User: The target is the ubiquinol-cytochrome c reductase iron-sulfur subunit from Azospira restricta, possibly a single domain of it: MASRQARTIAWQGRPVWILRRSDAELAALAADDGRVADPASLQSVQAPYARNPYRSLRPELFVAIGLCTHQGCVPARSGGHLLCSCHTAKYDLAGRVFSGGPAPRNLTIPAYRLADESRLVIGEDA

The starting design is a 70-residue minibinder: QSYRVILELNGDAENPDELHLRVIYEFGGRRFSIPGDQTPEEAAALNRAMRARDPREFRRILREIARRNQ

Structure prediction before any mutation:
Amino acid sequence: MASRQARTIAWQGRPVWILRRSDAELAALAADDGRVADPASLQSVQAPYARNPYRSLRPELFVAIGLCTHQGCVPARSGGHLLCSCHTAKYDLAGRVFSGGPAPRNLTIPAYRLADESRLVIGEDA
Amino acid sequence: QSYRVILELNGDAENPDELHLRVIYEFGGRRFSIPGDQTPEEAAALNRAMRARDPREFRRILREIARRNQ
């Protein structure tokens, strides 16, 4: 029940996270701009339409590859953030890596598109 | 084999924080619809089958997940 806001699904040999974000969680992202290493995702890998402050097509629906960009461990939710405990990399809820840790880039955002109001296709461009 | 993944998102006005979805895998000309509550272990097994290019094992895991919800 604690993780009903998030799901992990299998896609192309990698875990894909689907996370529903509340208005409060979305509002909190701006407060992290000064604390993350790549706030505009200029040195990170994401579909072009996810290069925005929410790193998503729809702010409330976050889609990312659930692998830490350091060495590929799977991060977990911790204290309103995402924590990779293998070498202590921390990410905000847009997958933006906090400064000072070992991970070099934000979490990867795969290509995906909205087929309609209720359907998402992973691996296809919008 | 090419695996297409479609997520069907269901709204829940009574519980807007909850993520309600079904996962549809399309490959080999077939569709497999499973609930979105697959365990991390099930997702890892599906990913291993994808990496191994083992569609028989992939289908076996999908059938097991589907049976949990009848």

What does the site look like?

Advisor: All the structures here are computed predictions, and the outcomes come from scoring their interfaces, with nothing measured. The site is mostly strand. The binder's first strand pairs with the target backbone at S118, L120 and I122, while binder V5 and L7 cover a hydrophobic patch that includes target I9, W11 and I18. Binder L19 and L21 lie against target R7, and the binder's first helix rests on the target turn from A10 to R14.

User: What happens with R4M + Y25W?

Advisor: Binder R4, in the first strand, touches target V121 and forms a salt bridge with E124, near the like-charged R113. Binder Y25, in the second strand, hydrogen-bonds to the backbone of target A10. This candidate is predicted to bind far worse than the start. The model cannot place it reliably, so losing those polar bonds is only a possible explanation.

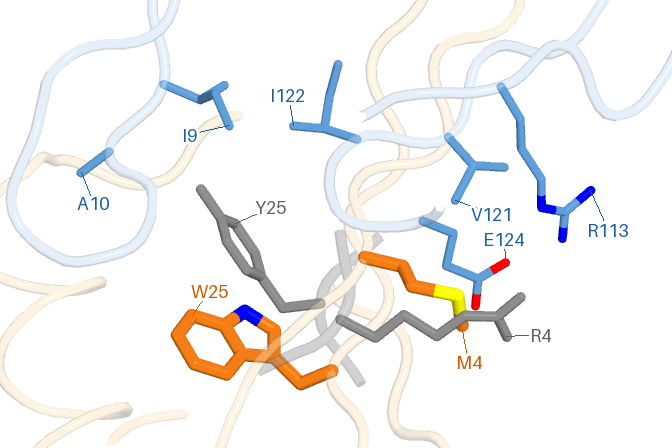
R4M + Y25W is shown near target A10, R113, V121 and E124, with old side chains gray, new ones orange and target residues blue. Dashes in these pictures mark polar contacts in a single prediction; the text goes by what most predictions agree on, which may be fewer bonds.

User: And I6K + L7M?

Advisor: In the first strand, binder I6 leans on target R119, and binder L7 nestles among target I9, I18, L120 and I122. The pair makes a much poorer predicted binder, with no dependable pose. Lysine may repel target R119, or methionine may fit the patch less well.

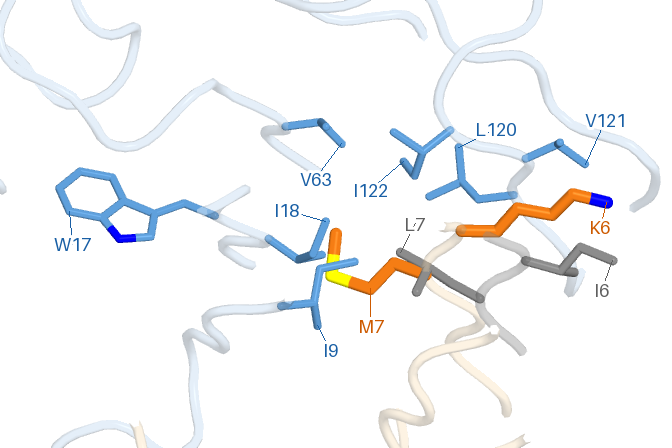
I6K + L7M is overlaid on the earlier design's pose, beside target I9, I18, L120 and I122.

User: How about E18Q + H20Y?

Advisor: Binder loop residue E18 grazes target R20, while binder H20, in the second strand, has no steady partner. Predicted binding is about the same, so the start remains the working design. The new residues engage the target as little as the old ones, which probably explains the tie, although binder D37 gains a salt bridge with target R7.

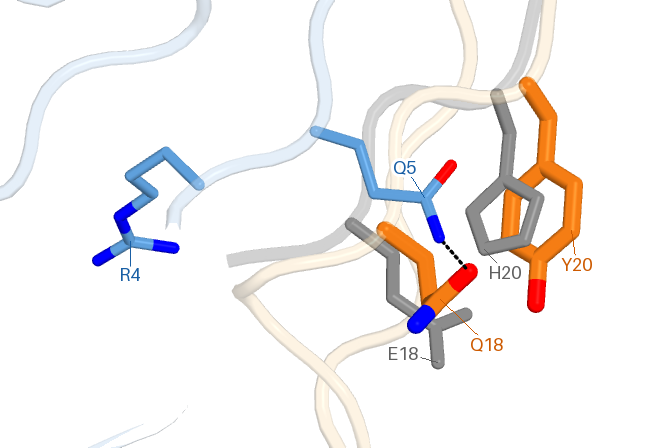
E18Q + H20Y appears with target R4 and Q5.

User: What does D17R + A43I do?

Advisor: Binder D17, in a loop, brushes target R20, and binder A43, in the first helix, only just reaches target T8, I9 and A10. The candidate is predicted to bind better and becomes the working design. Binder I43 now sits against that same stretch and R17 meets target S22, while binder Q38 loses its packing on target I9. Isoleucine plausibly fills space that alanine leaves open, but either mutation could account for the gain.

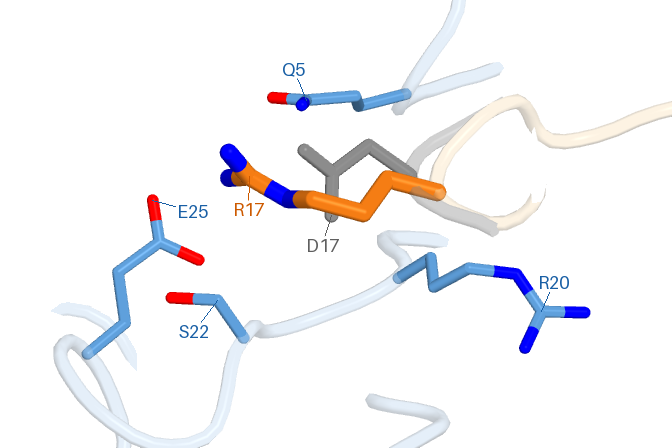
D17R is shown with target Q5, R20, S22 and E25.

User: From there, what about Q38M + P40Q?

Advisor: Binder loop residue Q38 now only skims target T8, I9 and A10, and binder P40, in the first helix, makes no lasting contact. By the model, this candidate is less likely to bind. Binder M38 reaches target I9 and Q40 stays free, but among other shifts, binder L19 loses its backbone hydrogen bond to target R7. Removing proline might loosen the start of the helix.

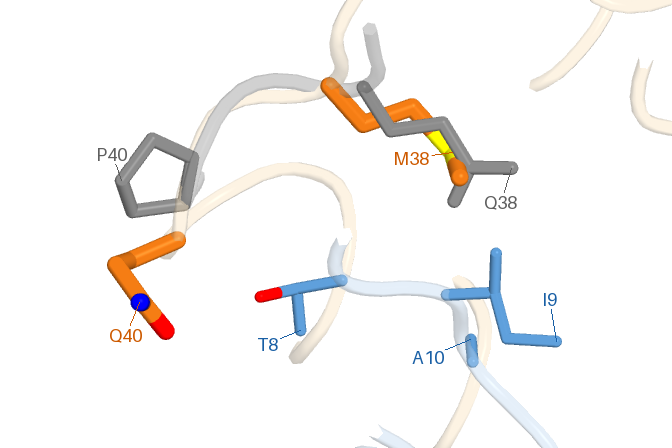
Q38M + P40Q is drawn beside target T8, I9 and A10.

User: And E8L + L9N?

Advisor: Both are in the binder's first strand. E8 forms a salt bridge with target R119, while L9 pairs with the backbone of target S118 and touches L120. The result is inferior by the score. Binder L8 hardly reaches target S118 and R119, and N9 holds no steady contact, suggesting that this end of the strand loosens without its charge pair and hydrophobic packing.

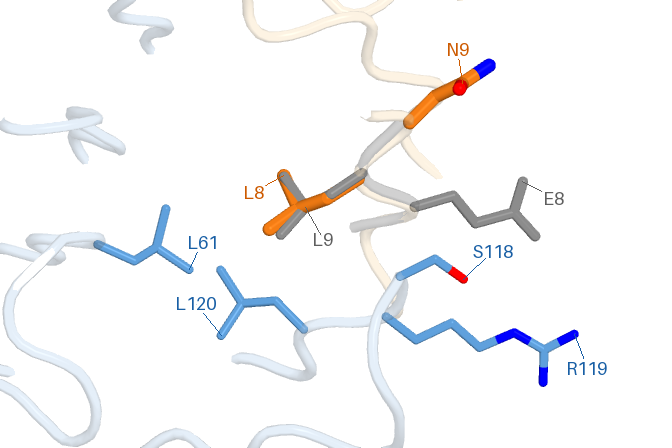
E8L + L9N appears with target L61, S118, R119 and L120.

User: How does N47D + M50A fare?

Advisor: From the first helix, binder N47 hydrogen-bonds to the backbone of target W11, G13 and R14, and binder M50 covers target A10 through G13. This candidate is predicted to bind much worse. D47 touches only target G13, and A50 has no stable contact. Aspartate lacks the amide that lets asparagine donate hydrogen bonds, and alanine lacks methionine's reach, so both may contribute.

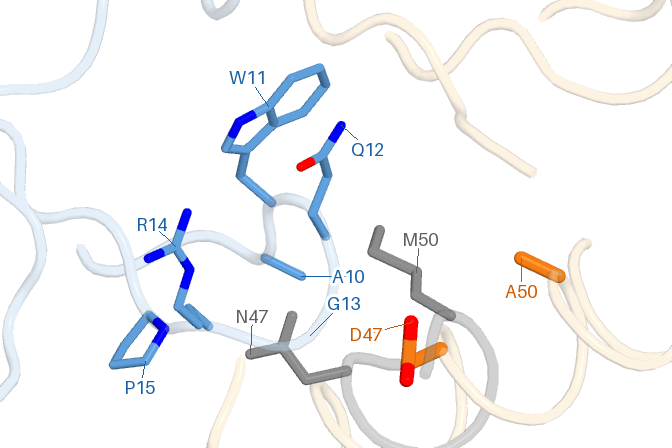
N47D + M50A is shown against target A10 through P15.

User: What about D37E + I43R?

Advisor: Binder loop residue D37 lightly touches target R7, and binder I43 rests on target T8, I9 and A10. The candidate is far less likely to bind, by the model. E37 gains a salt bridge with target R7 and R43 keeps the same neighbours, but binder L7 loses target I9. One possible cost is putting arginine's charge against a largely nonpolar surface.

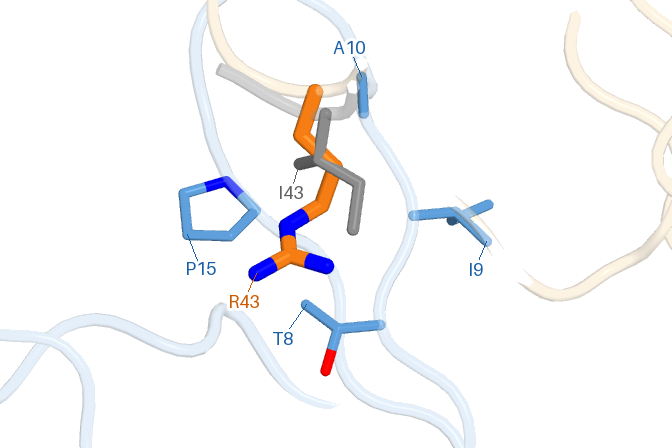
I43R is drawn with target T8, I9, A10 and P15.

User: And L21M + Q38L?

Advisor: Binder L21, in the second strand, lies against target R7, while binder Q38 skims target T8, I9 and A10. This is a better predicted binder, and both mutations join D17R + A43I in the working design. M21 spans target R7 and I18, and L38 settles on target I9. Binder Y3 also gains target W11 and Q12, though binder E8 loses its salt bridge. Broader hydrophobic coverage is a likely reason, with neither mutation tested alone.

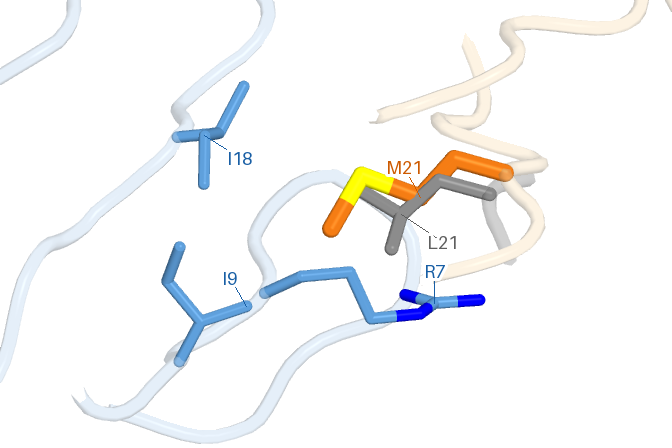
L21M appears beside target R7, I9 and I18.

User: What happens with L9S + P16E?

Advisor: Binder L9 touches target S118 and pairs with its backbone, and the backbone of binder loop residue P16 hydrogen-bonds to target R20. By the score, the candidate is far inferior, and its placement is uncertain. Serine may offer too little packing, or the loop may need proline's stiffness.

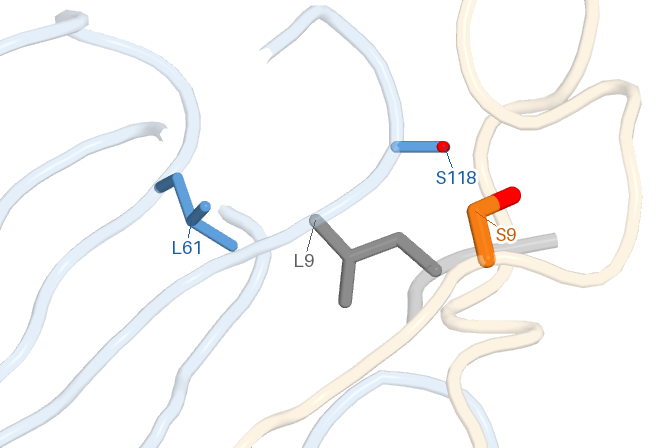
L9S is shown with target L61 and S118.

User: How about L38M + P40Q?

Advisor: Binder L38 rests on target I9, while binder P40 has no regular partner. The pair is predicted to bind worse. M38 keeps target I9 and Q40 remains free, but binder I43 loses its own contact with I9. Both candidates carrying M38 and Q40 fall behind, so methionine's flexibility and the missing proline remain equally plausible causes.

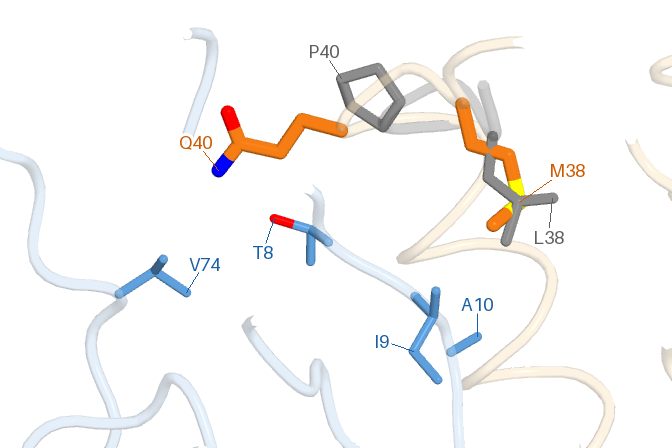
L38M + P40Q is drawn near target T8, I9, A10 and V74.

User: And M21I + P35R?

Advisor: Binder M21 spans target R7 and I18, and binder loop residue P35 makes no steady contact. This is a far poorer predicted binder. I21 keeps both partners and R35 finds none, while binder L19 stops packing against target R7 and binder L38 and I43 lose target I9. A branched side chain or a looser loop may displace these neighbours.

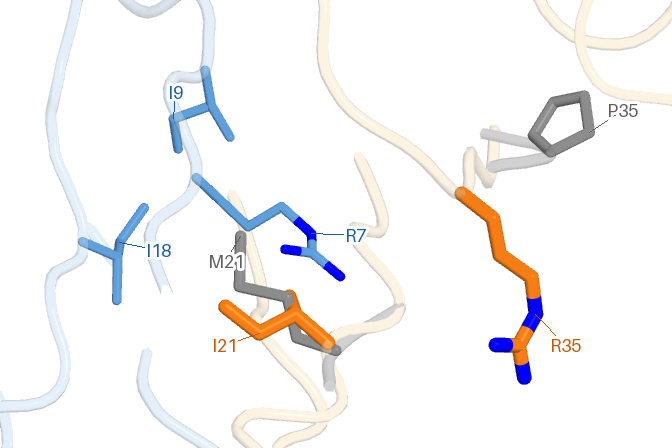
M21I + P35R appears with target R7, I9 and I18.

User: What does S2L + M21I do?

Advisor: Binder S2, near the chain's start, has no consistent partner, and M21 lies on target R7 and I18. The model makes this candidate much less likely to bind. L2 grazes target D125, while I21 packs against target R7 and bonds to it through its own backbone but loses I18. Binder L19 also loses its backbone pairing with target R4. Isoleucine's early branch may suit this spot less than methionine's slender chain.

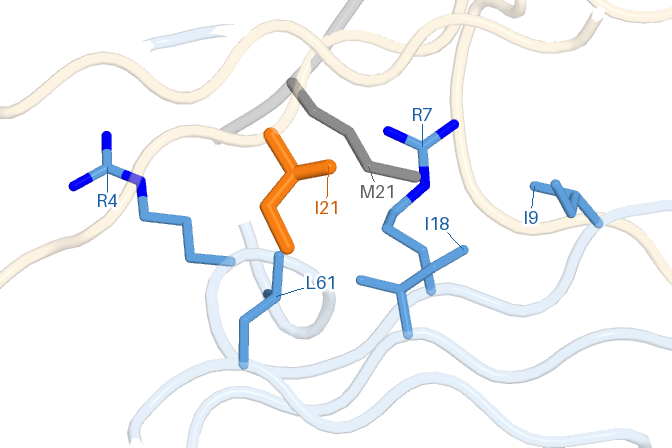
M21I is shown among target R4, R7, I9, I18 and L61.

User: And S2L + N47D?

Advisor: Binder S2 is free of steady contacts, whereas N47 touches target A10, G13 and R14 and hydrogen-bonds to the backbone of the latter two. The candidate is predicted to bind far worse. L2 gains no partner, and D47 keeps only its packing and hydrogen bond with target G13. That again suggests the turn prefers an amide, though S2L could share the blame.

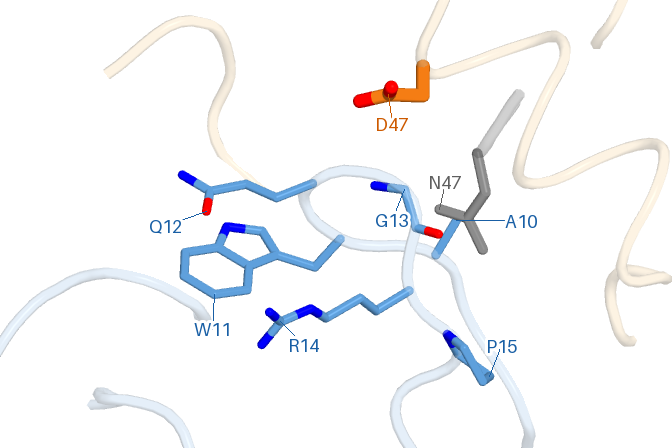
N47D is drawn beside target A10 through P15.

User: How does M21I + I34V fare?

Advisor: Binder M21 contacts target R7 and I18, while binder loop residue I34 has no lasting contact. The result is greatly inferior by the score. I21 retains both partners and V34 has none, but binder L19 loses packing on target R7 and binder M50 loses target Q12 and G13. The direct contacts do not explain the drop. Still, every M21I candidate alters binder L19's contacts and falls far behind, which casts suspicion on isoleucine's shape.

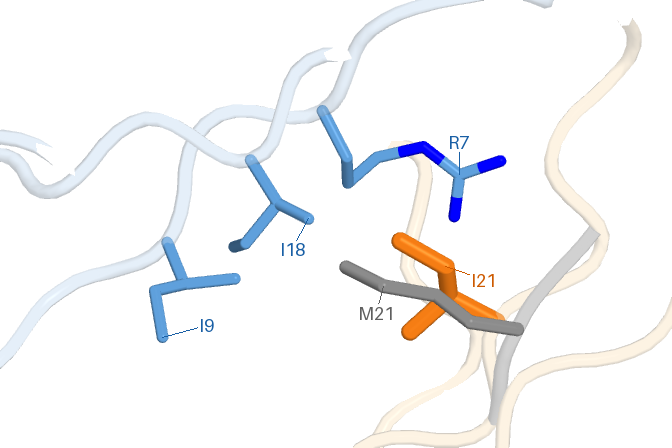
M21I appears next to target R7, I9 and I18.

User: What about S2L + Y25F?

Advisor: Binder S2 has no stable partner, while Y25 touches target A10 and hydrogen-bonds to its backbone. This is a much poorer predicted binder, without a trustworthy pose. Phenylalanine lacks tyrosine's hydroxyl, as does the earlier tryptophan, so that bond may matter, but neither replacement is tested alone.

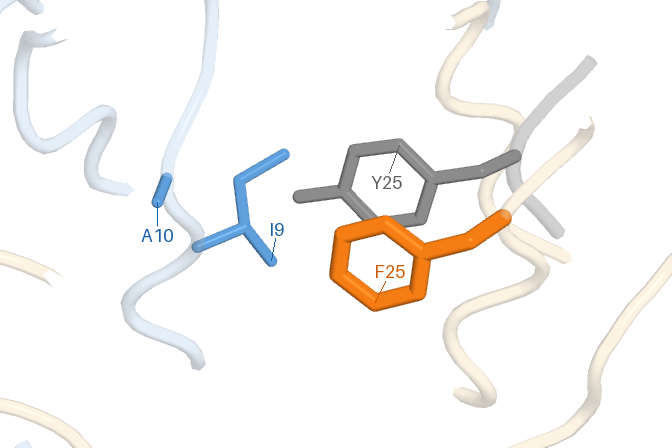
Y25F is shown with target I9 and A10.

User: And P35R + N47D?

Advisor: Binder P35 makes no regular contact, and N47 engages target A10, G13 and R14. The candidate is far less likely to bind, by the model. The backbone of R35 gains a hydrogen bond to target R7, but D47 merely touches target G13. All the N47D candidates lose ground at this turn, making the missing amide a likely common cause.

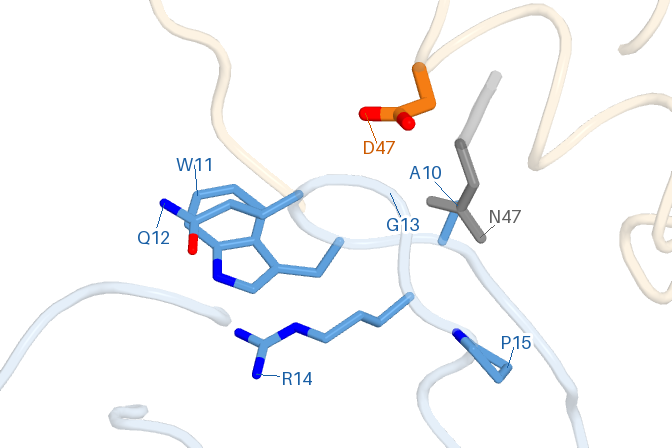
N47D is drawn with target A10 through P15.

User: Which design comes out best overall?

Advisor: The design carrying D17R + L21M + Q38L + A43I, which is predicted to bind far better than the start: QSYRVILELNGDAENPRELHMRVIYEFGGRRFSIPGDLTPEEIAALNRAMRARDPREFRRILREIARRNQ

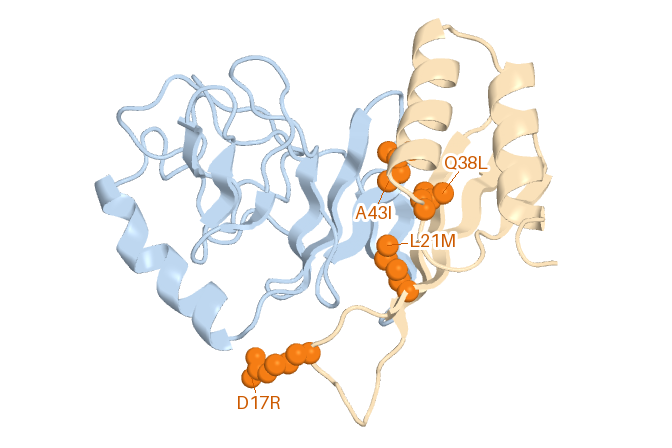
The whole final complex shows the target in pale blue and the binder in pale orange, with side chains that differ from the start as orange spheres.

User: What does this target want from a binder?

Advisor: The predictions favor a strand paired with target S118, L120 and I122, carrying hydrophobic binder V5, L7 and L9, with binder R4 opposite target E124 and binder E8 beside target R119. At the target's A10 to R14 turn, they favor binder Y25's hydroxyl and N47's amide for backbone hydrogen bonds, with M50 packed alongside.

Around target R7, I9 and I18, they favor nonpolar coverage from binder L19, unbranched M21, L38 and I43. Binder R17 is carried along, but it has no steady contact in the final complex and its own value is unclear.

The predictions argue against charge at binder positions 43 and 47, small polar residues at 9, isoleucine at 21, and replacing Y25. Candidates that replace binder S2 or the prolines at 16, 35 and 40 also fall behind, and an extra salt bridge does not ensure a gain. Because the mutations come in pairs, each single-position preference remains an inference.